# Fitting a minibinder to an AbiEii toxin

A methionine sits at the centre of this binding site, beside a leucine and a tryptophan and surrounded by charged side chains. The target is a nucleotidyl transferase AbiEii toxin from a type IV toxin-antitoxin system of Phycisphaerae.

Target sequence: MATLSKPELISALTRLGRLAAEAGEHIELLLLGGGAMVLGFSARESTRDVDAVILSPADRAAVRRMIEVVGQERGWPADWMNDGAKGFLIDPQPGNTLLSVAGLTARIPIVEQLLAMKLGAWRDDVDISDARRLLSELRDTREEIWARVARHVAPGRELKAKMAFDDLWDEQHAAD

Starting minibinder: SMTAQERLFIQAERRLAIARRLGLKGIAQQIIDFMARLLQTETDDEANRLYADFSRQVMADLNALQ

This is the structural model for those sequences.
Amino acid sequence: MATLSKPELISALTRLGRLAAEAGEHIELLLLGGGAMVLGFSARESTRDVDAVILSPADRAAVRRMIEVVGQERGWPADWMNDGAKGFLIDPQPGNTLLSVAGLTARIPIVEQLLAMKLGAWRDDVDISDARRLLSELRDTREEIWARVARHVAPGRELKAKMAFDDLWDEQHAAD
Amino acid sequence: SMTAQERLFIQAERRLAIARRLGLKGIAQQIIDFMARLLQTETDDEANRLYADFSRQVMADLNALQ
């Protein structure tokens, strides 16, 4: 099973930016999931694919075609980057810029939103490990952190996320 | 310092409110049953063990809804 490393992702994003610049466009991406964790937090060495929200330009089909070109050049699946995860992100809150090159800016959501997504998914050891890494980025009381995170949890997932958060918090503070 | 029973009961009250708001009647009942059993625990170890079993079951049920 092929996975994408941080250097490979940076190279591919830089190439994507070049294609956009040659077309007179600038792509603004919000990176989610494993790509955000690899590039933004070094939480893992690689990811299977890149989930992204294409924030601009409005012609997303043109961006998807460029994504396909970049993948073809590298022997990757045509959808090595995809925007199918946007249904889980109701109101994107862009945070840190991970890459700014000709033709492309790639950002991640604020930590609170990323953590909310992990807590709402909470299916396996990777989600738990990523959530642990993200929680370590936040400095506040338990109640304040939950309040900041909860507003970003998808409707219908609040109970799951609350239970996940409590378990994660208690794990991180077991010695207290 | 708060006992595990006290802490877990407060957490359960908050979870019950969420479950009711979301219309999760079966899970709401599981939380109510947990709270009743929690009040009968005598040590932190008992309360934490009870919670671990409860949490595992509820998370499995929530995952099955997806």

Structures and binding effects alike are predictions from computer-built interfaces, with nothing measured.

Binder helices 1 and 3 cover that methionine, target M163, and nearby L159. Their polar side chains reach target E158, K160, D166, D167 and D170. The binder has 66 residues, so all higher numbers belong to the target. Each candidate is made from, and compared with, the best design so far, called the baseline.

## The C-terminal tail and the surroundings of M163

The L16R+Q66R candidate is predicted to bind the target worse. Position 16 has no steady contact in either form, but Q66 hydrogen-bonds to target R123 and R157. Arginine loses those bonds, plausibly through charge repulsion, and the bridge from binder R21 to E158 also disappears.

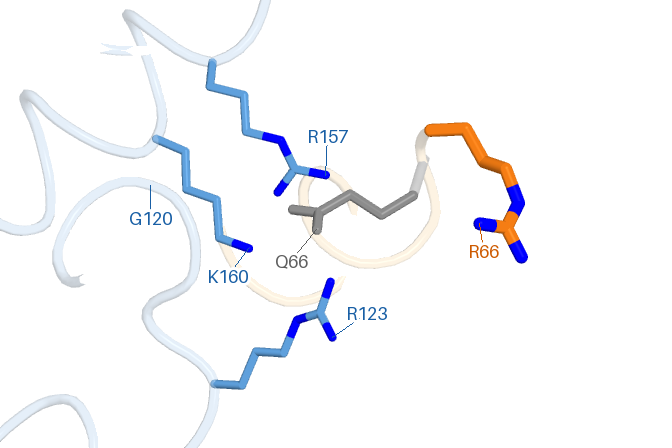
Q66R near target R123, R157 and K160, with the old side chain gray, the new one orange and target residues blue. In every panel, a dashed line is a polar contact in that particular model; the text counts only contacts that most of the models share.

The binder is changed by F54I, and predicted binding improves. The helix 3 phenylalanine only grazes M163, and isoleucine makes no lasting contact. An unfavorable approach of binder R14 to K162 goes away, but so does some packing on D166 and D167, leaving the gain poorly explained. F54I enters the baseline.

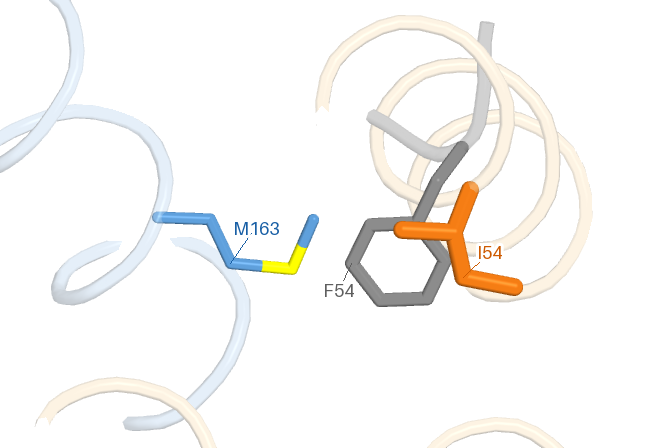
F54I beside target M163.

Following R15Q+L62I, the binder is expected to bind more strongly. On helix 1, Q15 stays against M163, leaves L159 and replaces a salt bridge to D166 with a hydrogen bond. On helix 3, I62 keeps leucine's contacts with L159 and K160, while M59 newly reaches A164. The shorter glutamine may let the helices settle closer, though neither mutation is tested alone. Both carry forward.

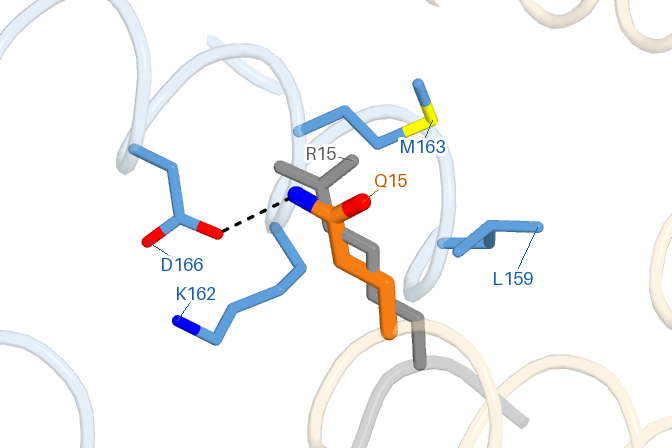
R15Q among target L159, K162, M163 and D166.

## The patch around L159

As a variant of the baseline, L22Q+L24A is a far weaker predicted binder, with no reliable placement on the target. Both leucines, where helix 1 runs into a loop, lightly brush L159. They may shelter the patch or support the binder's fold, but such slight contacts cannot settle the cause.

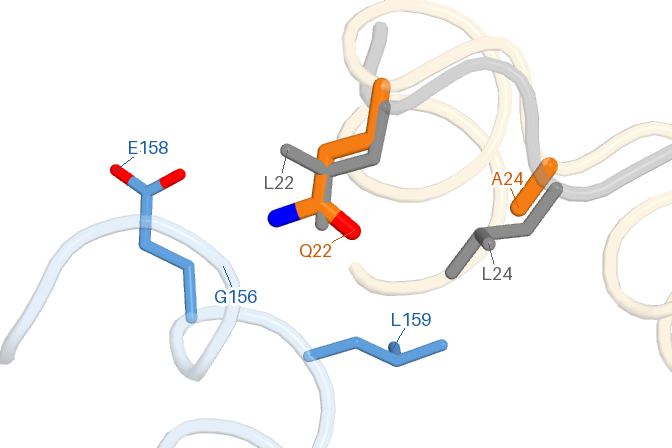
L22Q+L24A laid onto the earlier pose, near target G156, E158 and L159.

The modelled interface for Q15L+N63W is far worse than the baseline's, and no convincing complex forms. Leucine cannot make Q15's hydrogen bond to D166, and a bulky ring replaces the helix 3 amide that bonds to K160. Either loss could be responsible.

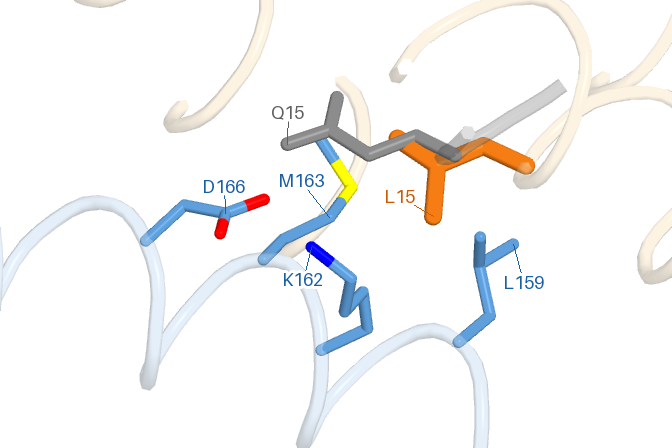
Q15L with target L159, K162, M163 and D166.

Candidate M59L+I62A shows a large loss in computed affinity, and its pose is uncertain. In the baseline, M59 lies against K160, M163 and A164, while I62 covers L159 and K160. Shortening both probably hollows out the hydrophobic face of helix 3.

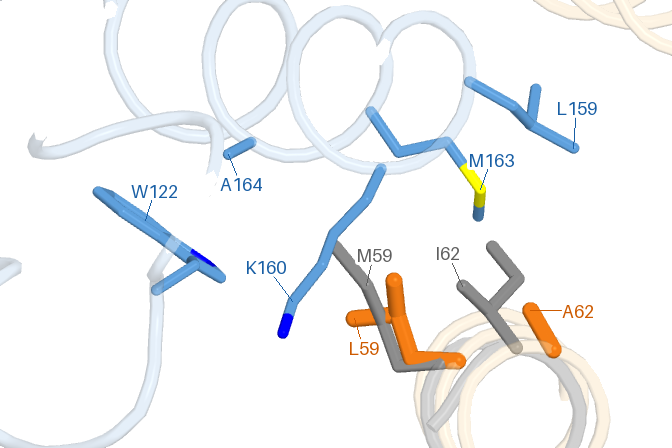
M59L+I62A laid onto the earlier pose, facing target W122, L159, K160 and M163.

The I18Q candidate is predicted to bind far worse, with no dependable pose. I18 on helix 1 rests against E158, L159 and K162. Even charged residues offer nonpolar stems, and a polar amide presumably covers these and the leucine poorly.

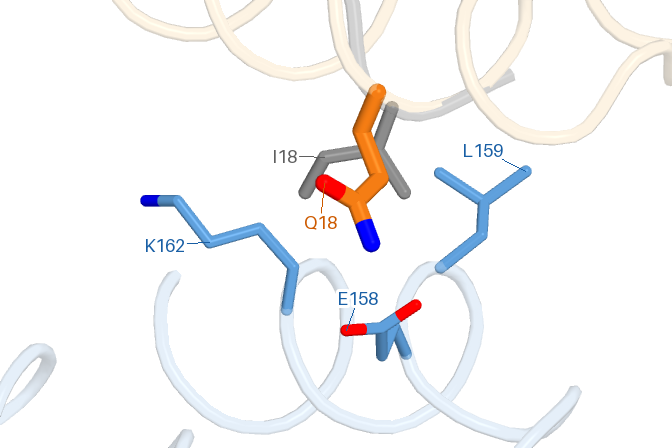
I18Q laid onto the earlier pose, against target E158, L159 and K162.

The binder is changed by A19S, and modelled binding is impaired. Both side chains just skim L159 from helix 1, and binder Q15 gains contact with it. The contacts do not explain the loss, though a hydroxyl may be costly to bury here.

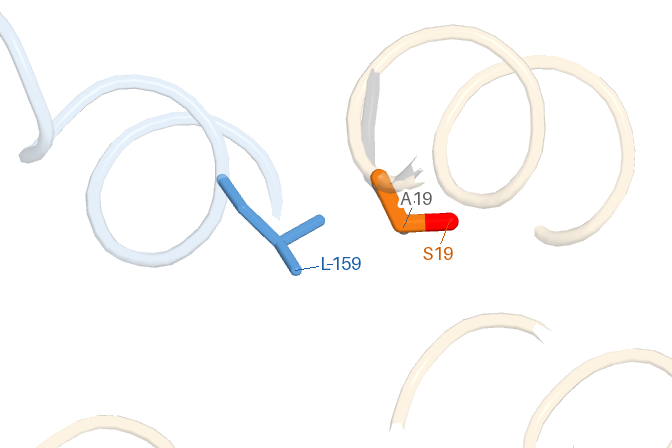
A19S next to target L159.

## The aspartates and the flanks of the site

Following Y51F, the binder is expected to bind far more weakly and finds no clear placement. The mutation removes only the hydroxyl that links this helix 3 residue to D167, suggesting that this baseline depends on that hydrogen bond.

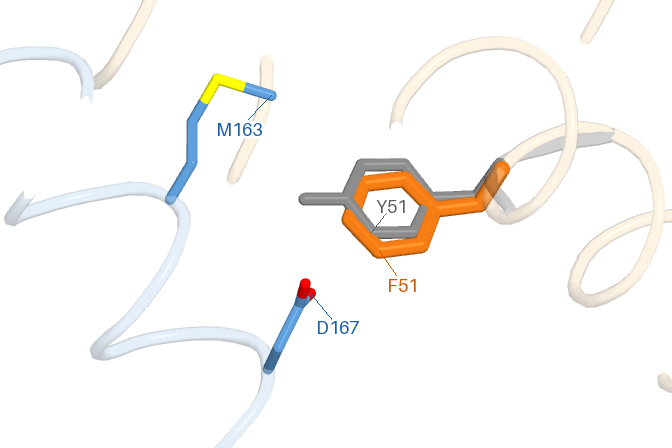
Y51F laid onto the earlier pose, near target M163 and D167.

Relative to the baseline, Q11M+S55A is a much weaker predicted binder, without a trustworthy pose. Q11 on helix 1 hydrogen-bonds to R142 and leans on D166, while S55 on helix 3 grazes M163 and D167. Removing two polar groups probably suits this charged surface badly.

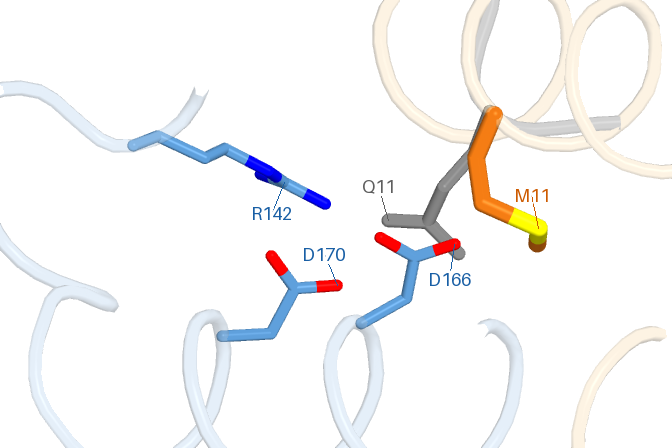
Q11M laid onto the earlier pose, by target R142, D166 and D170.

The computed interface for Q15F falls far below the baseline's. Phenylalanine contacts L159, K162 and M163 but cannot hydrogen-bond to D166. Binder Q11 also loses R142 and D166, and R14 loses a salt bridge to E143. The ring appears to gain packing at the expense of the polar network.

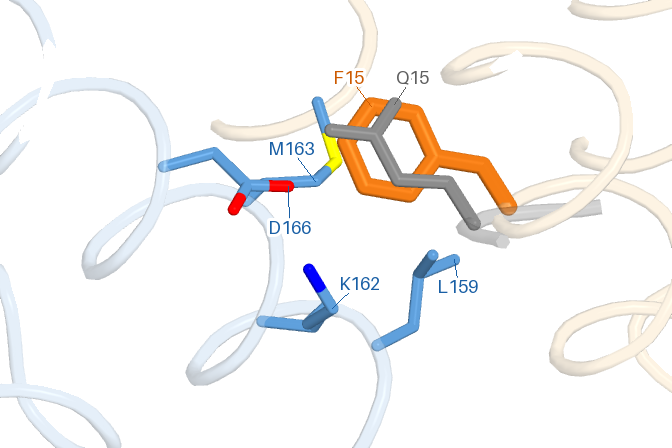
Q15F among target L159, K162, M163 and D166.

Candidate R21I+Q66F brings a large drop in predicted affinity and no settled pose. Isoleucine cannot keep the salt bridge from R21 on helix 1 to E158, while Q66 by now only brushes R157. Exposing two hydrophobic groups at the rim may hurt, but their effects cannot be separated.

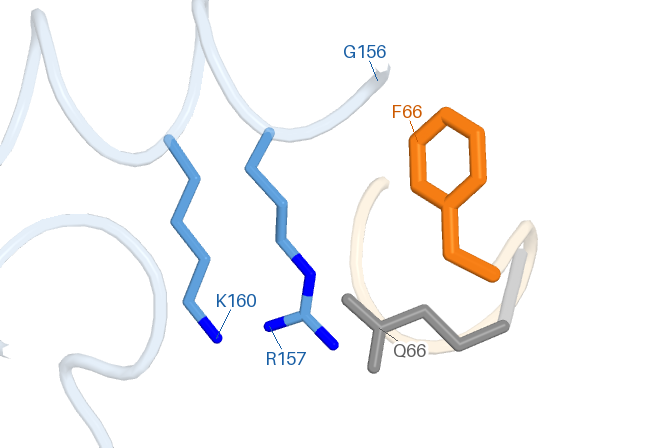
Q66F laid onto the earlier pose, near target G156, R157 and K160.

The A19V+Y51I candidate is modelled as binding far worse and cannot be placed reliably. Isoleucine removes the hydrogen bond to D167, as Y51F does. Valine may also crowd the spot beside L159, and it favors helices less than alanine.

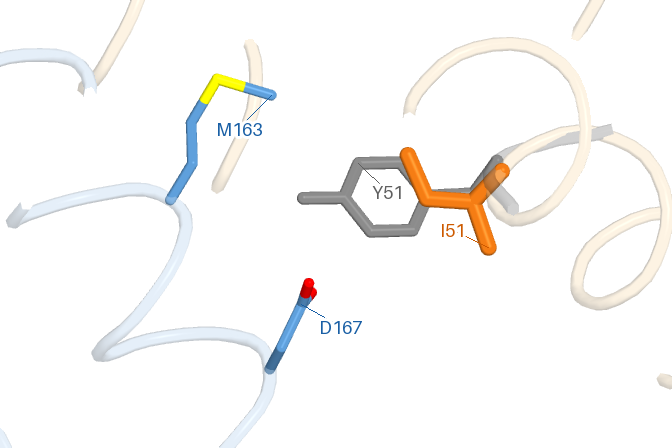
Y51I laid onto the earlier pose, beside target M163 and D167.

## Helix 1 and the target's lysines

The binder is changed by R14E+I54F, and predicted binding is enhanced. Position 14 trades its salt bridge with E143 for packing and a salt bridge with K162, despite lying near the like-charged D166. The restored F54 grazes M163. Binder Q11 gains a hydrogen bond to D170, while R21 and Y51 lose their bonds to E158 and D167. Since isoleucine is favored at 54 in the earlier comparison, the charge reversal is the likelier cause, though it is not isolated. Both mutations enter the baseline.

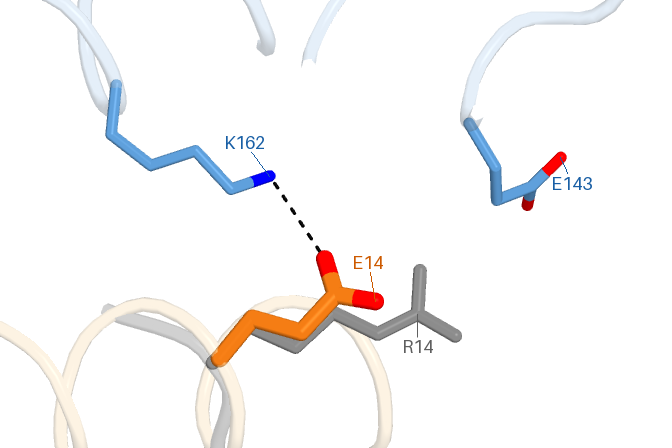
R14E with target E143 and K162.

Following Q11K+N63E, the binder is expected to bind more weakly. K11 swaps hydrogen bonds to R142 and D170 for a salt bridge to D170, and E63 replaces a hydrogen bond to K160 with bridges to R157 and K160. Further bridges appear elsewhere, but binder S55 loses its hydrogen bond to D167. The new ion pairs may not repay the cost of shedding water.

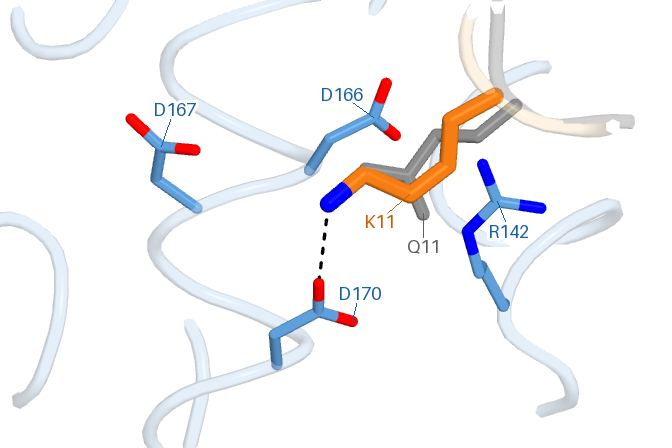
Q11K near target R142, D166, D167 and D170.

As a variant of the baseline, R7Q+N63V is a far weaker predicted binder with no well-defined pose. It gives up R7's salt bridge to D170 and N63's hydrogen bond to K160, plausibly loosening both ends of the interface at once.

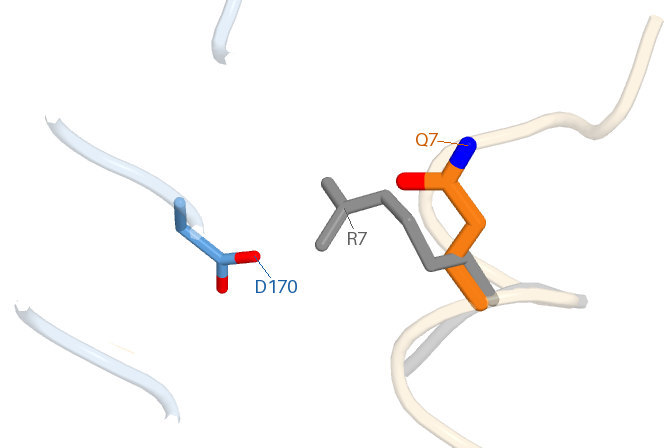
R7Q laid onto the earlier pose, facing target D170.

The predicted interface for Q15W is much poorer than the baseline's. The binder adopts a different pose, with tryptophan against L159 in place of glutamine's contacts with M163 and D166. As with phenylalanine, a rigid ring seems to fit this position badly.

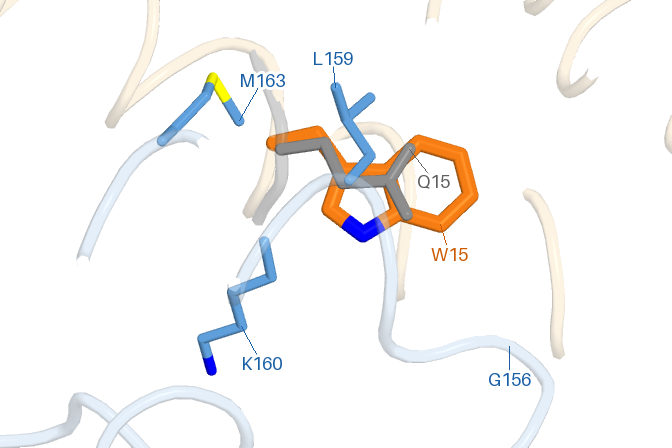
Q15W with the old binder laid onto the new pose, near target L159, K160 and M163.

Candidate R7A+I18L shows a loss in computed affinity. Alanine cannot reach D170, and in an altered pose position 18 moves from E158, L159 and K162 to W122, K160 and M163. Either the missing charge or the changed branching could drive the shift.

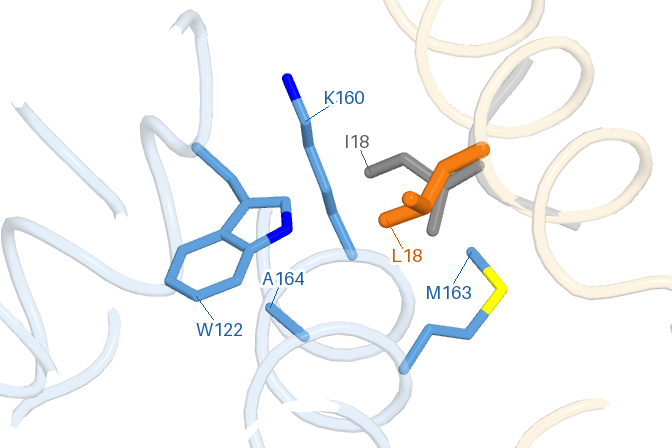
I18L with the old binder laid onto the new pose, by target W122, K160, M163 and A164.

## The whole interface

The best design is the baseline reached with R14E+I54F, and it is predicted to bind far better than the start, with a confidently modelled interface. Because position 54 reverts, its net mutations are R14E+R15Q+L62I.

Final sequence: SMTAQERLFIQAEEQLAIARRLGLKGIAQQIIDFMARLLQTETDDEANRLYADFSRQVMADINALQ

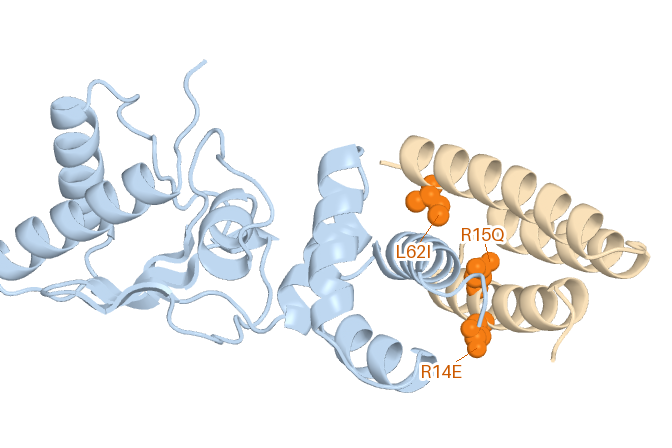
The final complex, with the target pale blue, the binder pale orange and side chains that differ from the start as orange spheres.

The predictions favor a hydrophobic centre in which binder I18, V58, M59 and I62 cover target L159, M163, W122 and the neighboring lysine stems, with L22 at the edge and a small alanine at 19.

Around that centre, they favor matched polar partners: a positive residue at 7 for D170, glutamine at 11 for R142 and D170, probably an acid at 14 for K162, glutamine at 15 for D166, and asparagine at 63 for K160. Target D167 appears to want a hydroxyl, supplied by Y51 earlier and by S55 in the final design.

The clearest things to avoid are aromatic rings at 15, polar replacements at 18 or 19, and leaving D167 without a partner. Paired mutations also argue, less directly, against trimming the hydrophobic centre, making the polar rim greasy, or assuming that more salt bridges will raise predicted affinity.